Q: The target is an NlpC/P60 family protein from Albimonas, or possibly one domain of it: MTDRVVRPTAWVGAPWMRGGRDPVRGLDCWGLVLLCLPGVPDYAGDATARAALARATAEGWADPRWRPLATPQDLCLVMLDRTHAGVWWRGHAVHATETDGVRADPARDLARLGFPSPTFLEWVP

The starting minibinder is: MEDYKIKEALRDGNVVRVVVELDGEIHVVNLILKGDKLKIIMYDPEKDDLVVIGEGRNEEDYPDFAREAYRKHFQ

Predicted starting complex, target first:
């Protein structure tokens, strides 16, 4: 499973779980990112997405393998807000939500969904 | 249809979640059993939505991969 590049939408329908890293048991937002972007560090000391994103913000984005993008591209990280991330695919943010599990939301819906200012990073290992 | 590979499956109450390879593509499929009626739900990228790909009380009517998972985890 982890040896093959898989389209992020493959995981739509997987449930949400705090600290989840397994698509059948559940994923949190960082768990989904780790499934979709091979080689990205899990930053989390306690394996939760909140912890991972706090660590990434404090120290991880300084890693030169992360490259900020002015416009999104397929298989880049999308930071939806400071505590929520997903993976970009074909004009959609693919992300694990607490209420609906993994969803693919089109770019034009993001502001209405509470994410008016997404930012994008490319992982170049 | 005939060519599928179940990579992982887990039962959680009345739901069995299946990671399955169909025609070379990975999918998450949810089998939701209420009473004796099963709903089989998968993401359809052309519709941008989760869709029912099979439904009913008779396992002979389920897609092959879903019938296998149903027999293993619900029966």

A: All structures and binding effects described here are predicted, not measured.

Q: In the model, does changing binder isoleucine 26 to leucine, asparagine 30 to isoleucine and tyrosine 43 to arginine tighten or loosen the complex?

A: It loosens the modelled complex greatly, leaving no reliable pose. In the reference, the best design so far, strand 3's Ile26 rests on target Val6, Ala10 and Trp11, while Asn30 hydrogen-bonds to target Gly13's backbone. Strand 4's Tyr43 covers target Thr9 and Val12. Losing the amide or the ring could be responsible.

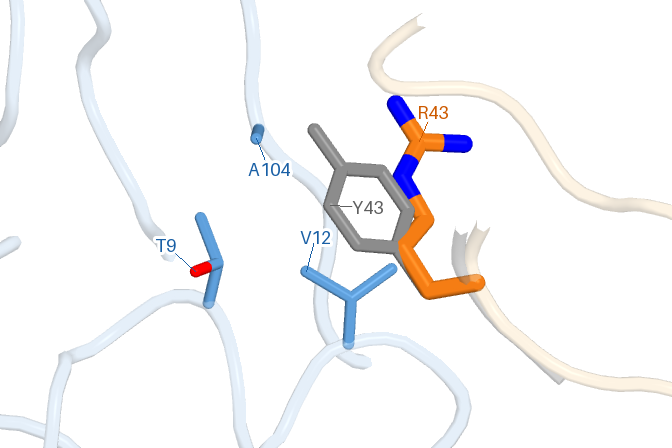
Tyrosine 43 to arginine, overlaid on the reference pose near target Thr9 and Val12, with the old side chain gray, the new orange and target residues blue. Only one of the repeated predictions is pictured each time, with dashes for its possible hydrogen bonds; the text follows the consensus of the predictions, so the two can differ.

Q: In which direction do arginine 17 to valine, valine 19 to tryptophan and asparagine 30 to glutamine push predicted binding?

A: Sharply downward, with no dependable placement. On binder strand 2, Arg17 normally touches target Pro15 and hydrogen-bonds to target Val24's backbone, while Val19 meets Val24. Valine cannot supply that bond, tryptophan may crowd, and glutamine may overshoot target Gly13.

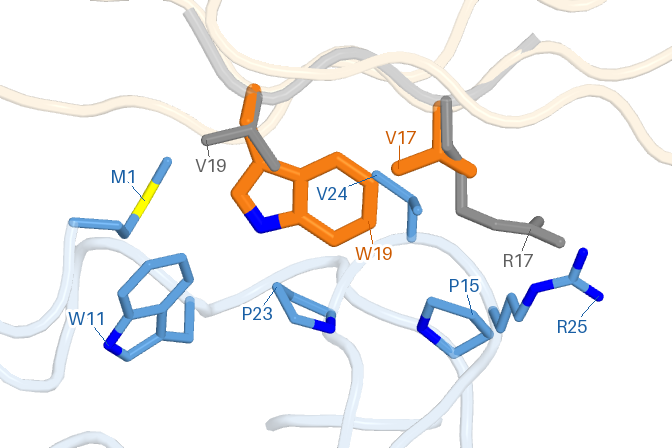
Valine 19 to tryptophan and arginine 17 to valine, overlaid near target Pro15 and Val24.

Q: Does the mutant with leucine 10 to isoleucine and leucine 50 to tyrosine gain or lose predicted affinity?

A: It loses much predicted affinity, and its position becomes uncertain. Leu10, on binder strand 1, lies against target Val24 and Arg25; Leu50, on strand 5, grazes target Val12 and Gly13. Different branching or a bulky ring may fit poorly.

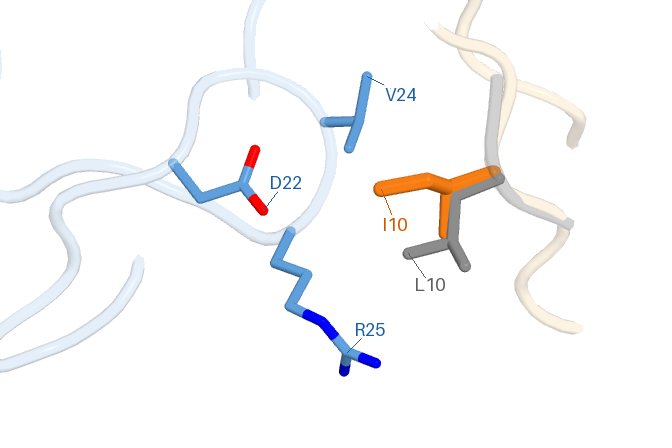
Leucine 10 to isoleucine, overlaid near target Val24 and Arg25.

Q: Would a mutant with leucine 10 to methionine and glutamate 21 to glutamine be expected to lose grip?

A: Yes, its predicted grip loosens severely, without a credible pose. Binder Glu21, on strand 2, forms a salt bridge with target Arg4 that neutral glutamine cannot keep. Flexible methionine may also sit less snugly on target Val24.

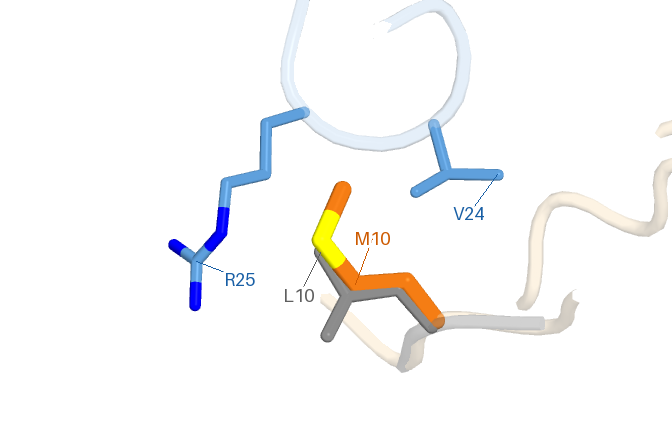
Leucine 10 to methionine, overlaid near target Val24 and Arg25.

Q: Following arginine 17 to lysine, glycine 24 to phenylalanine and glutamate 25 to asparagine, how does the binder compare with the reference?

A: It is predicted to bind far worse, with no settled orientation. The binder's loop residue Gly24 only brushes target Arg4, as strand 3's Glu25 does target Arg7. Replacing glycine could strain the loop, and lysine keeps arginine's charge without its flat tip.

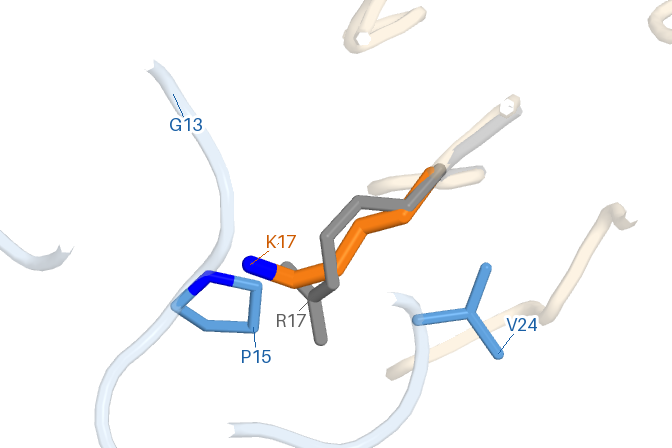
Arginine 17 to lysine, overlaid near target Pro15 and Val24.

Q: Do arginine 17 to valine, glutamate 25 to glutamine and tyrosine 43 to tryptophan tighten or loosen the modelled complex?

A: They loosen it greatly, and the predicted arrangement is unreliable. Valine may fall short of target Pro15, glutamine removes a negative charge near target Arg7, and tryptophan may be too broad for target Thr9 and Val12.

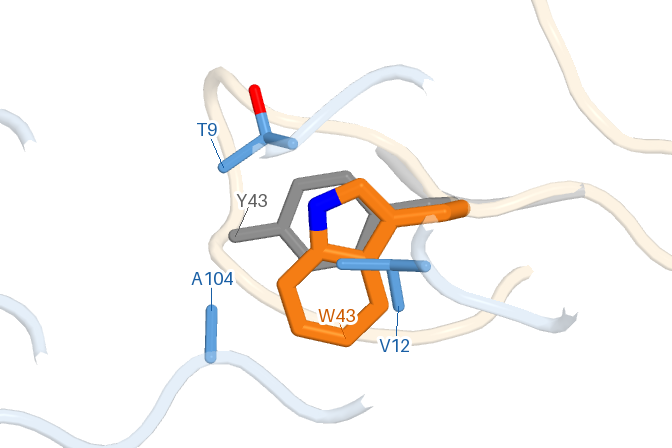
Tyrosine 43 to tryptophan, overlaid near target Thr9, Val12 and Ala104.

Q: Which way do glutamate 21 to leucine, isoleucine 26 to glutamate and leucine 50 to isoleucine push computed binding?

A: Steeply downward, without a trustworthy pose. Leucine cannot pair with target Arg4, and glutamate brings charge to the nonpolar patch at target Val6 and Trp11, plausibly a costly mismatch. The part played by binder position 50 is unknown.

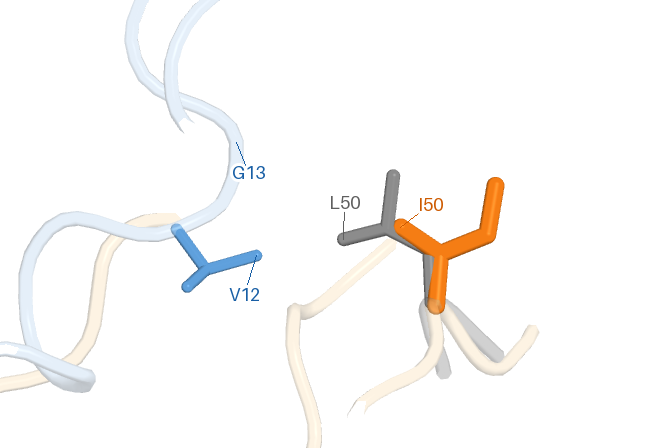
Leucine 50 to isoleucine, overlaid near target Val12 and Gly13.

Q: Does the mutant with glutamate 8 to tryptophan, arginine 17 to histidine and valine 28 to phenylalanine gain or lose predicted affinity?

A: It loses heavily, with no convincing modelled fit. Binder Glu8, on strand 1, touches target Val24 near the like-charged Asp22. Strand 3's Val28 hydrogen-bonds backbone to backbone with target Ala10 and contacts Trp11, Gly13 and Ala14. A ring there might pry the backbones apart, though the other substitutions could matter too.

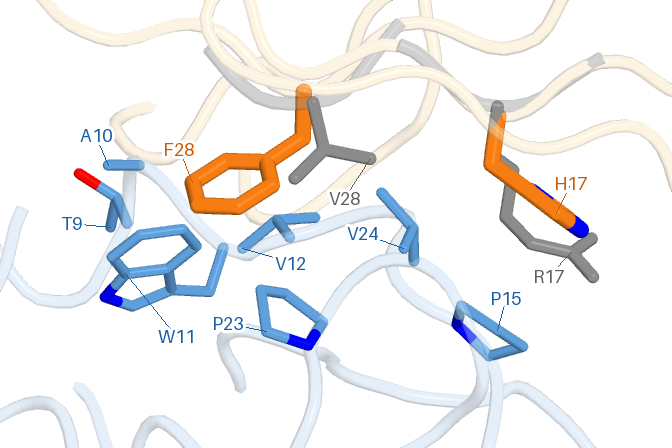
Valine 28 to phenylalanine and arginine 17 to histidine, overlaid near target Ala10, Trp11 and Pro15.

Q: With glutamate 25 to lysine and aspartate 48 to glutamine, would the binder lose grip in the model?

A: Yes, its predicted grip weakens drastically, and its placement is doubtful. Binder Asp48, on strand 5, touches and hydrogen-bonds to target His92. Longer glutamine may not suit that spot, while lysine may repel target Arg7.

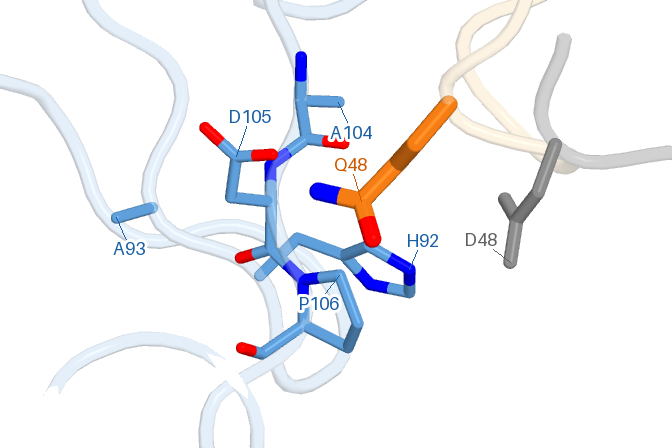
Aspartate 48 to glutamine, overlaid near target His92 and Ala104.

Q: After valine 19 to alanine and glycine 54 to isoleucine, how does binding compare with the reference?

A: It is predicted to be worse. Binder Ala19 only skims target Val24, where valine sat firmly, although binder Arg17 now leans on Val24. Position 54, on strand 5, makes no lasting target contact either way. Thinner packing is a plausible cause, but an effect on the binder's fold remains possible.

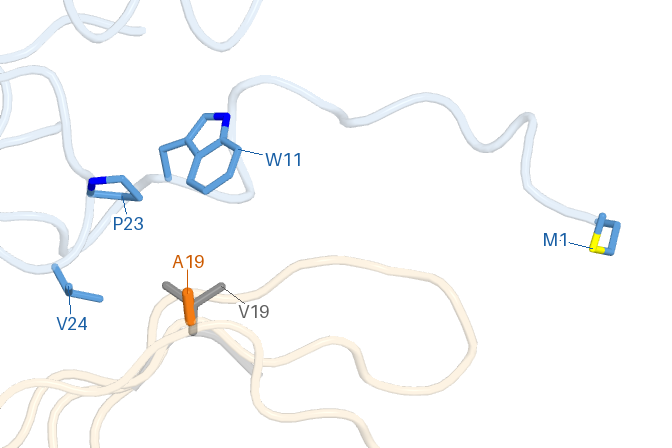
Valine 19 to alanine near target Pro23 and Val24.

Q: Do lysine 7 to histidine and glutamate 8 to proline tighten or loosen the modelled complex?

A: They loosen it greatly, and no clear pose is predicted. Binder Lys7, on strand 1, ordinarily contacts target Met1. Proline removes the unfavorable charge near target Asp22, but it lacks a backbone hydrogen-bond donor and may distort the strand.

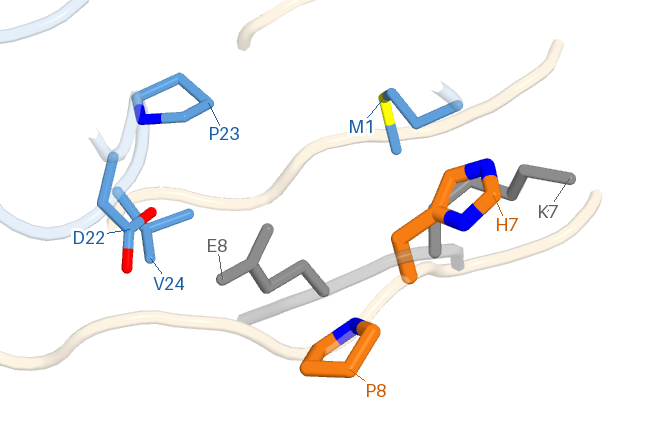
Glutamate 8 to proline and lysine 7 to histidine, overlaid near target Met1, Asp22 and Val24.

Q: In which direction do arginine 17 to glutamate and leucine 50 to methionine move predicted binding?

A: Far downward, with the docking uncertain. Glutamate cannot donate arginine's hydrogen bond to target Val24 and reaches less far toward Pro15. Methionine's effect beside target Val12 cannot be separated from this.

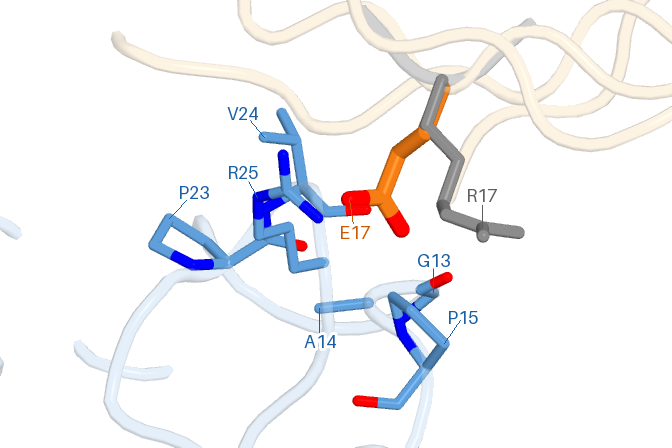
Arginine 17 to glutamate, overlaid near target Pro15 and Val24.

Q: Does the mutant with glutamate 8 to arginine, leucine 10 to methionine and tyrosine 43 to alanine gain or lose predicted affinity?

A: It loses a great deal, with no dependable predicted pose. Arginine should complement target Asp22, but alanine removes the ring covering target Thr9 and Val12, and methionine alters the surface facing Val24. These could mask any benefit.

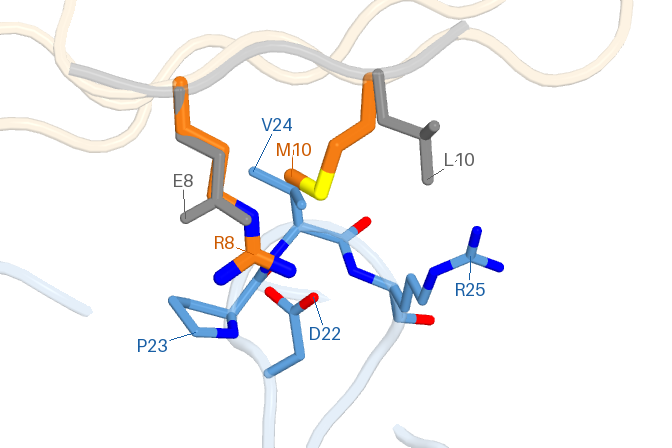
Glutamate 8 to arginine and leucine 10 to methionine, overlaid near target Asp22, Val24 and Arg25.

Q: Would glutamate 21 to alanine, glutamate 25 to tryptophan and valine 28 to tryptophan be expected to cost the binder grip?

A: Yes, predicted grip falls sharply, and the orientation is unresolved. The binder gives up negative charges facing target Arg4 and Arg7, and a large ring may again obstruct backbone pairing with target Ala10.

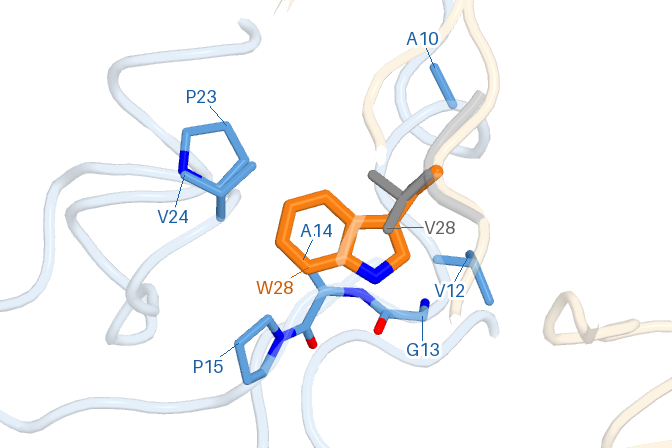
Valine 28 to tryptophan, overlaid near target Ala10, Gly13 and Ala14.

Q: Following glutamate 8 to lysine and valine 28 to leucine, how does the binder compare with the reference?

A: It is predicted to bind far better and becomes the reference, carrying both substitutions forward. Binder Lys8 forms a salt bridge with target Asp22 and still touches Val24. Leu28 keeps the backbone bond to target Ala10 and the Ala14 contact, but leaves Trp11 and Gly13. Binder Arg17 gains packing on target Val24, while binder Glu21 loses target Arg4 and binder Ile26 loses target Ala10. Turning repulsion into attraction plausibly helps, though neither substitution is tested alone.

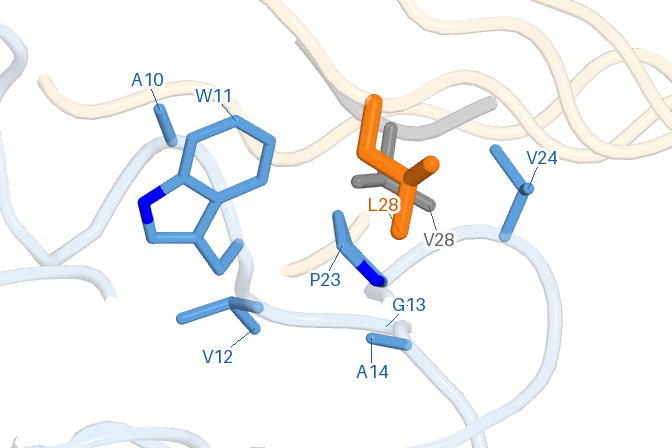
Valine 28 to leucine near target Ala10, Trp11 and Ala14.

Q: Do isoleucine 26 to leucine, leucine 28 to serine and aspartate 48 to glycine tighten or loosen the modelled complex?

A: They tighten it in the model, and all three stay in the new reference. Binder Ser28 keeps the backbone pairing, adds a hydrogen bond to target Ala10's backbone and touches Trp11 instead of Ala14. Leu26 still meets target Val6 and Trp11, so leucine alone probably does not explain the first mutant. Gly48 gives up target His92 and just grazes Ala104.

Elsewhere, binder Glu21 regains target Arg4, binder Val19 meets target Pro23 and binder Tyr43 reaches target Ala104, while binder Arg17 loses its hydrogen bond. Serine's extra bond may help, but the gain belongs to the combination.

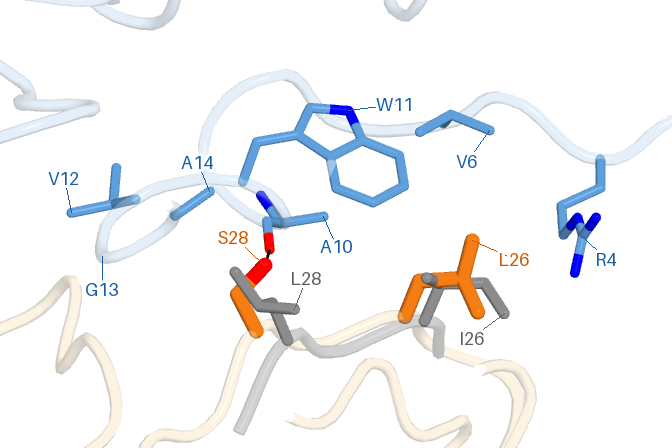
Leucine 28 to serine and isoleucine 26 to leucine near target Val6, Ala10 and Trp11.

Q: Which design is best overall?

A: This last mutant, which carries Lys8, Leu26, Ser28 and Gly48, has a confidently modelled interface and is predicted to bind far better than the start: MEDYKIKKALRDGNVVRVVVELDGELHSVNLILKGDKLKIIMYDPEKGDLVVIGEGRNEEDYPDFAREAYRKHFQ

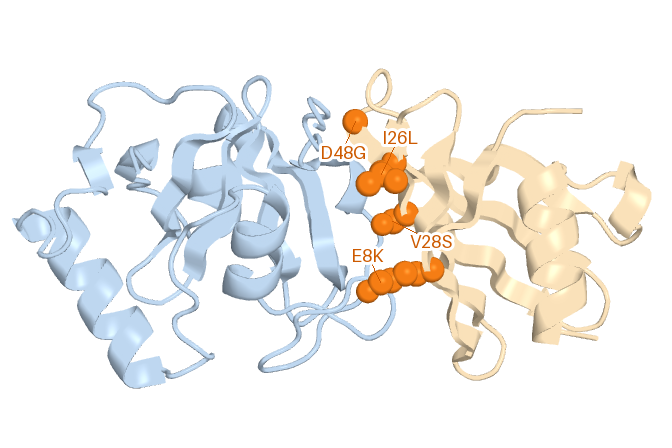
The final complex, with the target pale blue, the binder pale orange and side chains differing from the start as orange spheres.

Q: What does this target want from a binder?

A: The predictions favor a strand that pairs with target Ala10's backbone through binder position 28, where serine adds a hydrogen bond, with Asn30 bonding to target Gly13. Around it they favor nonpolar packing: binder Leu26 and Val19 on target Trp11, Tyr43 and Leu50 on target Val12, and Leu10 and the long Arg17 side chain on target Val24. They also favor complementary charges, with binder Lys8 facing target Asp22, and binder Glu21 and Glu25 facing target Arg4 and Arg7. The hydrogen bonds from binder positions 17 and 48 appear dispensable.

The predictions suggest avoiding rings at binder position 28, negative charge at 26, proline or negative charge at 8, and replacements at 10, 17, 19, 21, 25, 30 or 43. Every mutant combines substitutions, so these preferences for individual positions remain inferences.